Interviewer: What surface does the binder cover on this target, the HsdS component of a type I restriction modification system from Mycoplasma haematolamae?

Target: MKLVELGEVIQIYKGRKPLNLSDSPDIGLLPYIDIDTLKTGTASQFARPDKCVLANQGDVLIVWDGASCGLVGRSPAGLVGSTLARIWSQELTTDYLFYYLKDKFLLLNTRTKGSTIPHLDKQILLGQKILLPSLNEQQKIVAPLVLLDAEGGASSDFKNSADFTKKQFSRKPLKAN

Starting binder: MEYTESELTYMYLQQVKGMLRVVLSDYEGRPLSPEQREGKEETEELLRETDREIEELEEEARAQ

Predicted structure:
């Protein structure tokens, strides 16, 4: 397990505003995902995907521009809005990346760029340090959090996941070798 | 950069603590199902155990 800078392991895809937005769904149109969509799960605008950034269901999006910059959410499938960015990594699972970035909101929201409209400071984001265990270990670390966020998760499943996380702490005690 | 195993363990515990705290904050001030309440309580216990492990490492470091 090693500690790396976030910028070494992520890719950032800033959203784009489509040429034409419709207030109604139709054949060939995809939901346009803005901050309200990210918060509510419901899109009010739709567009053709031409030259847009796509998100799959559950992808990690971060607010890049505006008062809520640094806020992270899990996207519905659709077109990433111009004030948002999709964050992706080959080396980080989506769940691990999500909970990591969620913990960075206060830092990112208080250390903005721009004098009139706040913008996320990319240098601060990319300079954050992250532990890089295997993809399987990443999922085990966040499994209790995933179960807690899922409505109706079974207690035994949560208990087993929490016990695994505790055992990770115990495998390499400070004085053991 | 190379880190010792104890430094990596400390950083791991701090990262886990941060994730636990941010998830618990999502449950502030809202009604919970029985399953969510139980999961919240288990998460709070995990956070307390995480804090105990961190404190043990800090005490060991101060004794050096």
């Amino acid at each position: 397990m090693k500690l790396v800078e976030l910028g070494e392991v992520i890719q950032i895809y800033k959203g784009r505003k489509p040429l034409n937005l419709s207030d109604s769904p139709d054949i060939g149109l995809l939901p346009y995902i803005d901050i309200d969509t990210l918060k509510t799960g419901t899109a009010s605008q739709f567009a053709r995907p031409d030259k847009c950034v796509l998100a799959n269901q559950g992808d990690v999006l971060i607010v890049w521009d505006g008062a809520s910059c640094g806020l992270v959410g899990r996207s519905p499938a659709g077109l990433v809005g111009s004030t948002l960015a999709r964050i992706w990594s080959q080396e980080l699972t989506t769940d691990y990346l999500f909970y990591y970035l969620k913990d960075k909101f206060l830092l990112l929201n208080t250390r903005t760029k721009g004098s009139t409209i706040p913008h996320l400071d990319k240098q601060i984001l990319l300079g954050q340090k992250i532990l890089l265990p295997s993809l399987n270990e990443q999922q085990k670390i966040v499994a209790p959090l995933v179960l807690l966020d899922a409505e109706g998760g079974a207690s035994s499943d949560f208990k087993n996941s929490a016990d695994f996380t505790k055992k990770q702490f115990s495998r390499k005690p400070l004085k053991a070798n | 950069m190379e880190y010792t195993e104890s430094e990596l363990t400390y950083m791991y515990l701090q990262q886990v603590k941060g994730m636990l705290r941010v998830v618990l904050s999502d449950y502030e001030g809202r009604p919970l199902s029985p399953e969510q309440r139980e999961g919240k309580e288990e998460t709070e216990e995990l956070l307390r155990e995480t804090d105990r492990e961190i404190e043990e490492l800090e005490e060991e470091a101060r004794a050096q």

Designer: A largely hydrophobic one with charged edges. The binder's first helix lies across target Y96, Y99, Y100, L131, I141, L145 and L148, with K102, D103 and D149 alongside. All structures and outcomes here are computed, with no lab measurement behind them.

Interviewer: What would you anticipate for binding from L8I/M19D/L20W/E35L?

Designer: A predicted decline, with no reliable placement of the binder. Binder M19 rests against target Y96, Y99 and Y100, and binder L20 against target L145, while L8 and E35 contribute little. Burying a charge among tyrosines or crowding the helix with tryptophan could hurt, but neither is isolated.

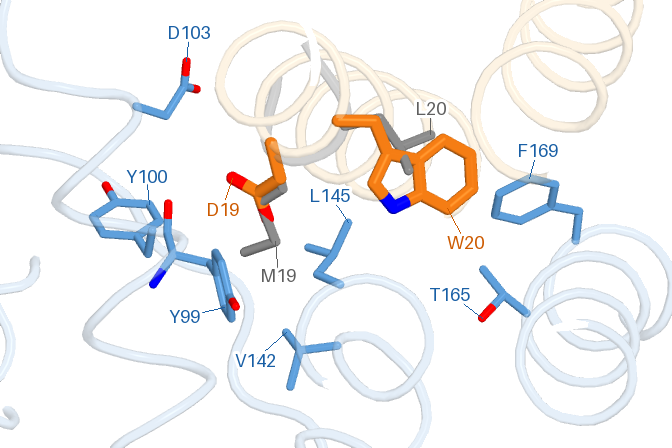
M19D and L20W are laid onto the earlier pose near target Y99, Y100 and L145, with old side chains gray, new ones orange and target residues blue. These views use one predicted model apiece and draw its polar contacts as dashes; the discussion ignores those that don't recur across predictions.

Interviewer: Which way does Y3W shift affinity?

Designer: Downward, by prediction. Y3, in the binder's opening loop, leans on target L3, and with tryptophan the docking becomes uncertain. The larger ring may fit poorly there.

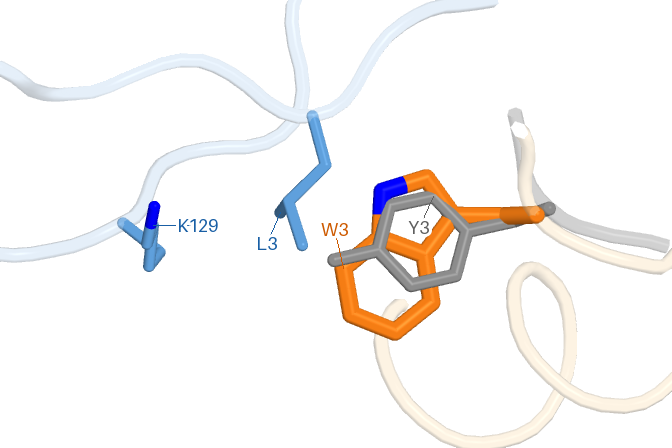
Y3W is shown with target L3 and K129.

Interviewer: Is Y12F harmful or helpful to the complex?

Designer: Very helpful, as modelled, and it becomes the running best. On the binder's first helix, phenylalanine keeps tyrosine's contacts with target M1, L131 and I141 and adds Q168 and F169. Shedding the hydroxyl may suit these mostly greasy surroundings in this particular design.

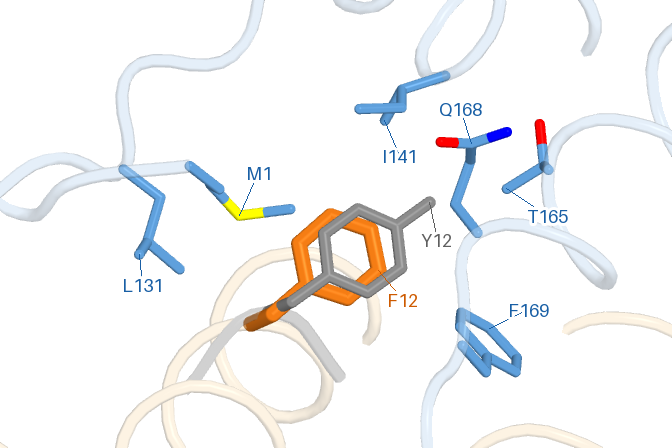
Y12F is shown among target M1, L131, I141, Q168 and F169.

Interviewer: Your verdict on S6W/F12K/Q15E/E56W: help, hindrance or neither?

Designer: A major predicted hindrance, leaving no dependable pose. Binder F12 fills a hydrophobic patch, and binder Q15 hydrogen-bonds to target Y96 and the L131 backbone. Charges probably suit neither spot. Binder S6 also has a hydrogen bond to lose, to the target's P173 backbone, so blame stays unassigned.

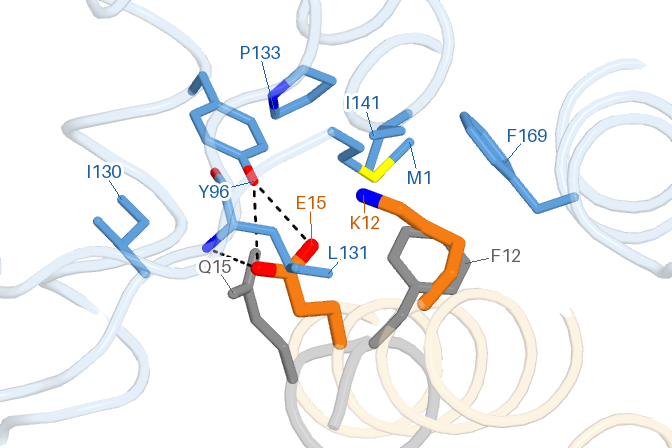
F12K and Q15E are shown near target M1, Y96, L131 and I141.

Interviewer: What do you expect from E53I?

Designer: Essentially no change in predicted binding, so it isn't kept. On the binder's second helix, isoleucine retains the contact with target F169 but gives up the salt bridge to R171. New backbone hydrogen bonds elsewhere may compensate.

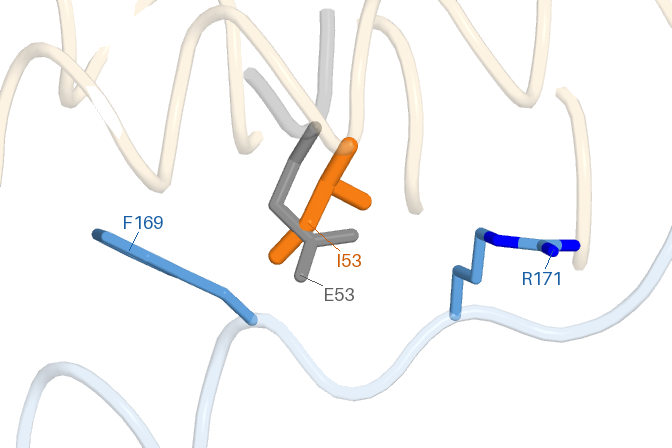
E53I is shown beside target F169 and R171.

Interviewer: Does M19T move affinity up or down?

Designer: Sharply down in the prediction, with no trustworthy pose. Binder M19 now reaches target Y99, Y100 and V142. I infer that short, branched, polar threonine cannot fill the space that flexible methionine occupies.

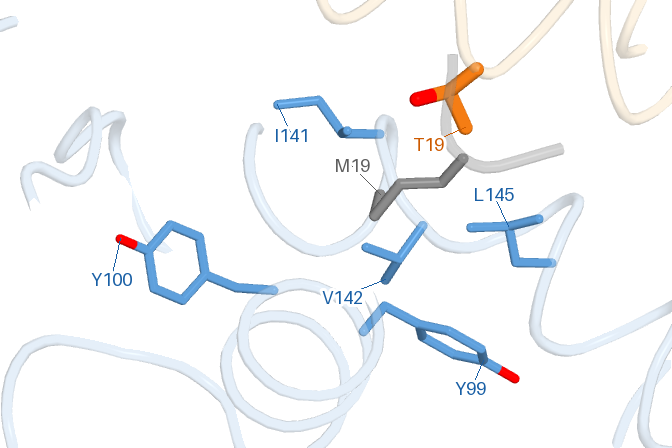
M19T is shown facing target Y99, Y100 and V142.

Interviewer: Would G18K/D26W help or harm?

Designer: It is predicted to do serious harm, and the binder's placement becomes unclear. Both sit on the first helix, where G18 grazes target D103 and D26 forms a salt bridge with target K102. Tryptophan cannot make that bridge, though lysine's added bulk could matter too.

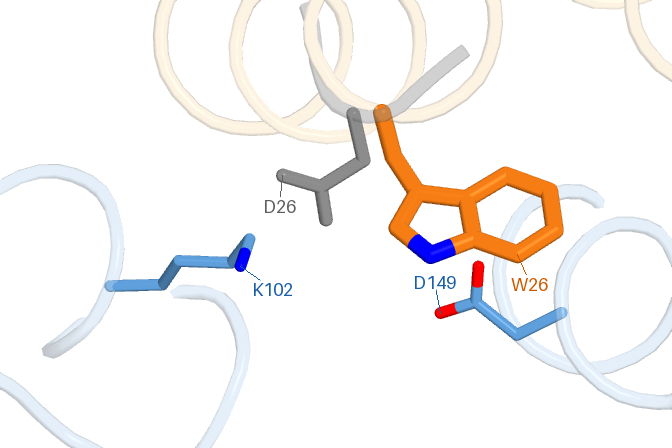
D26W is laid onto the earlier pose beside target K102 and D149.

Interviewer: How do you judge E28R/R52H?

Designer: A predicted help, and both mutations join the running best. Neither binder position, 28 in the connecting loop or 52 on the second helix, touches the target steadily before or after, so contacts don't explain the gain.

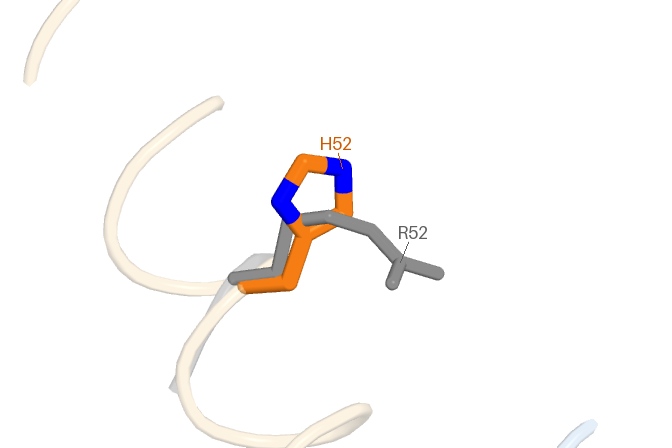
R52H is shown with no target residue close enough to draw.

Interviewer: What outcome would you anticipate from M11L/M19F/G39K/L57W?

Designer: A steep decline in modelled binding. Binder F19 adds contacts with target Y96 and L145, K39 hydrogen-bonds to the target's backbone at L147 and A150, and W57 meets target L174. But binder L11 only brushes target L3, the pose shifts, and binder Q15, V23 and Y27 lose contact with target Y100, K102 and L148, respectively. Added bulk may be displacing the helix, though no single mutation is singled out.

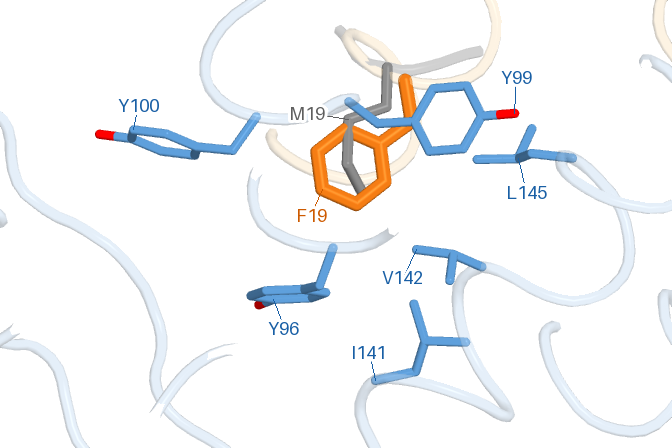
M19F is shown among target Y96, Y99, Y100, V142 and L145.

Interviewer: In which direction does D26W/Q36R take affinity?

Designer: Far downward, as computed, with no convincing pose. Binder Q36, on the second helix, normally lies against target E151, and binder D26 pairs with target K102. Both mutants carrying D26W fare badly, which casts suspicion on losing that salt bridge without proving the case.

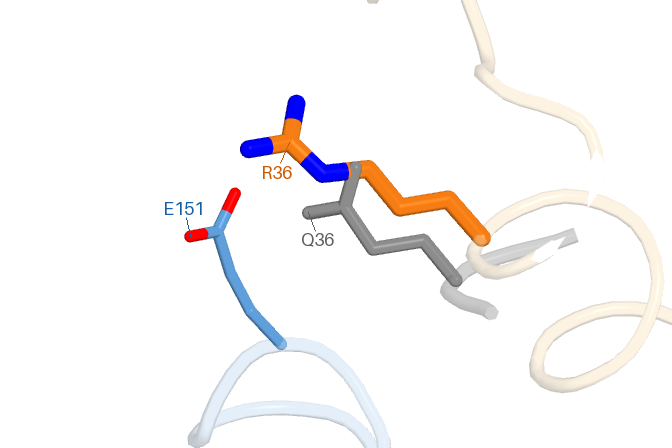
Q36R is laid onto the earlier pose next to target E151.

Interviewer: Is Y27K helpful or harmful?

Designer: Strongly helpful in the prediction, making it the running best. At the end of the binder's first helix, lysine keeps the contact with target L148 and replaces a hydrogen bond to target D149 with a salt bridge. That pairing may help here, but binder L8, V16 and M19 also gain contacts, with target L131, I141 and Y96, while others vanish. The gain may reflect this wider resettling.

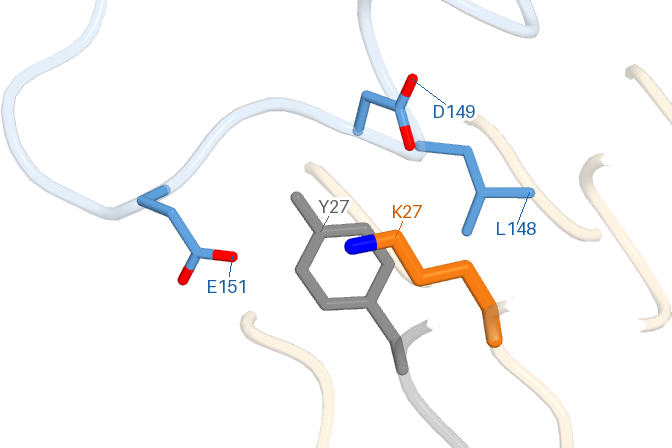
Y27K is shown with target L148, D149 and E151.

Interviewer: And your verdict on F12Y/P34R?

Designer: A large hindrance to predicted binding. Binder Y12 keeps phenylalanine's partners and adds target F169, but makes no hydrogen bond to the target. Position 34, on the binder's second helix, stays out of contact, while nearby E38 loses target L147. An unpaired hydroxyl or the missing proline could be responsible.

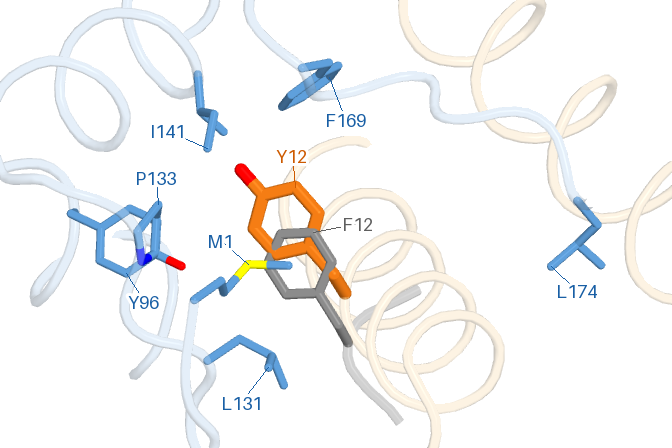
F12Y is shown among target M1, L131, P133, I141 and F169.

Interviewer: What would you expect of T9R/F12Y/V22T/E42L?

Designer: A predicted improvement, and all are carried forward. This time binder Y12 hydrogen-bonds to target E137, letting go of I141, which binder L46 picks up. Binder T22 keeps valine's contacts with target K102 and D103 and adds a hydrogen bond to D103. Binder R9 has no steady partner, and L42 trades target K166 for a light touch on P144 and L147. Paired hydroxyls plausibly help, but the credit belongs to the set.

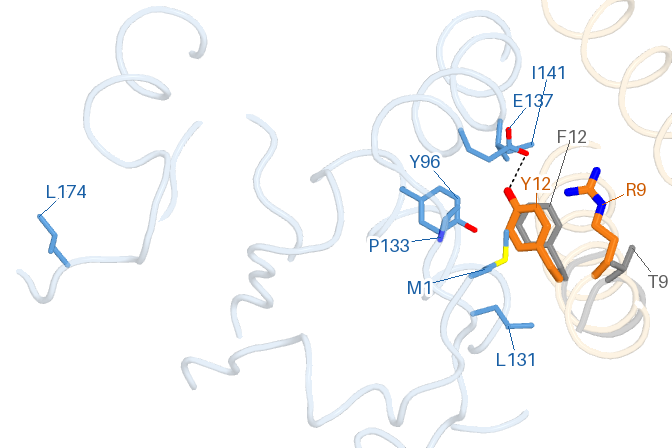
F12Y and T9R are shown near target M1, L131, P133 and E137.

Interviewer: Which way does affinity go with T22V/K27Y/L42E/H52R?

Designer: Neither way; predicted affinity is about unchanged, and the running best stands. Binder V22 loses the hydrogen bond to target D103, while binder Y27 swaps the salt bridge for hydrogen bonds to target D149 and the L148 backbone. Binder positions 42 and 52 remain marginal or out of contact. These effects may be small or may cancel.

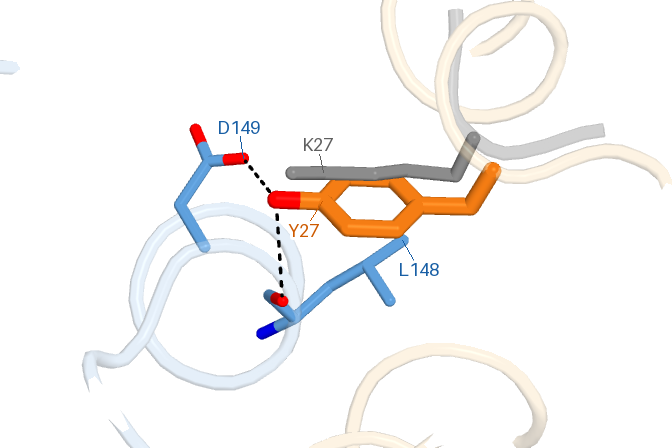
K27Y is shown beside target L148 and D149.

Interviewer: Is K27Y alone harmful or helpful?

Designer: Neither; it is roughly neutral as modelled, so lysine stays. Binder Y27 still touches target L148 and D149 and hydrogen-bonds to the latter. The salt bridge appears dispensable in this design, despite lysine's earlier large gain.

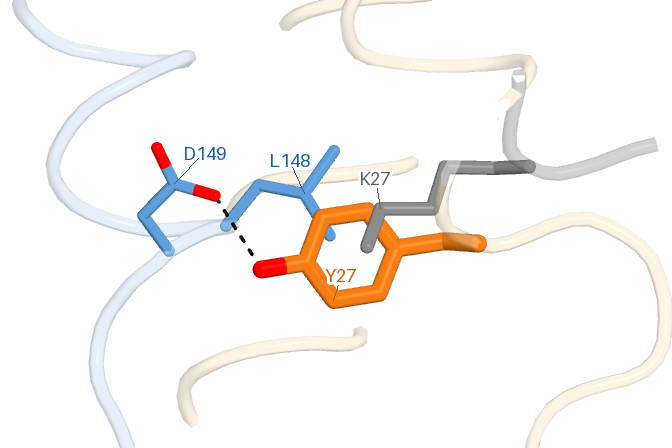
K27Y on its own is shown with target L148 and D149.

Interviewer: Which design is best overall?

Designer: The one carrying T9R/V22T/Y27K/E28R/E42L/R52H relative to the start, with tyrosine back at position 12. Its predicted binding is far better than the starting binder's, and its modelled interface is confident.

Final binder: MEYTESELRYMYLQQVKGMLRTVLSDKRGRPLSPEQREGKELTEELLRETDHEIEELEEEARAQ

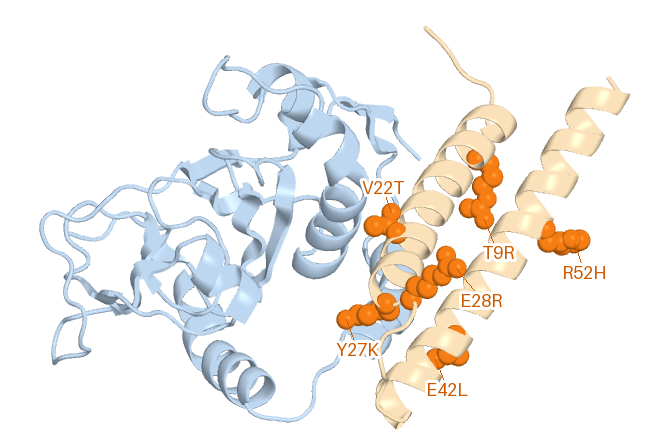
The whole final complex is shown with the target pale blue, the binder pale orange and side chains that differ from the start as orange spheres.

Interviewer: So what does this target want from a binder?

Designer: The predictions favor a first helix with a hydrophobic face: binder M19 against target Y96, Y99 and Y100, supported by V16, L20 and V23 along target I141, L145 and L148. They favor an aromatic at binder position 12, either phenylalanine or, seemingly, tyrosine when its hydroxyl reaches target E137, and Y3 beside target L3.

Around that core, they favor polar partners: binder Q15 for target Y96 and the L131 backbone, and binder D26 for target K102. Threonine or valine serves at binder position 22, and lysine or tyrosine at 27, facing target D149.

The clearest things to avoid are threonine at binder position 19 and tryptophan at 3. Charges at 12, 15 or 19, extra bulk at 19 or 20, and tryptophan at 26 also look unfavorable, though that evidence comes only from combined mutations.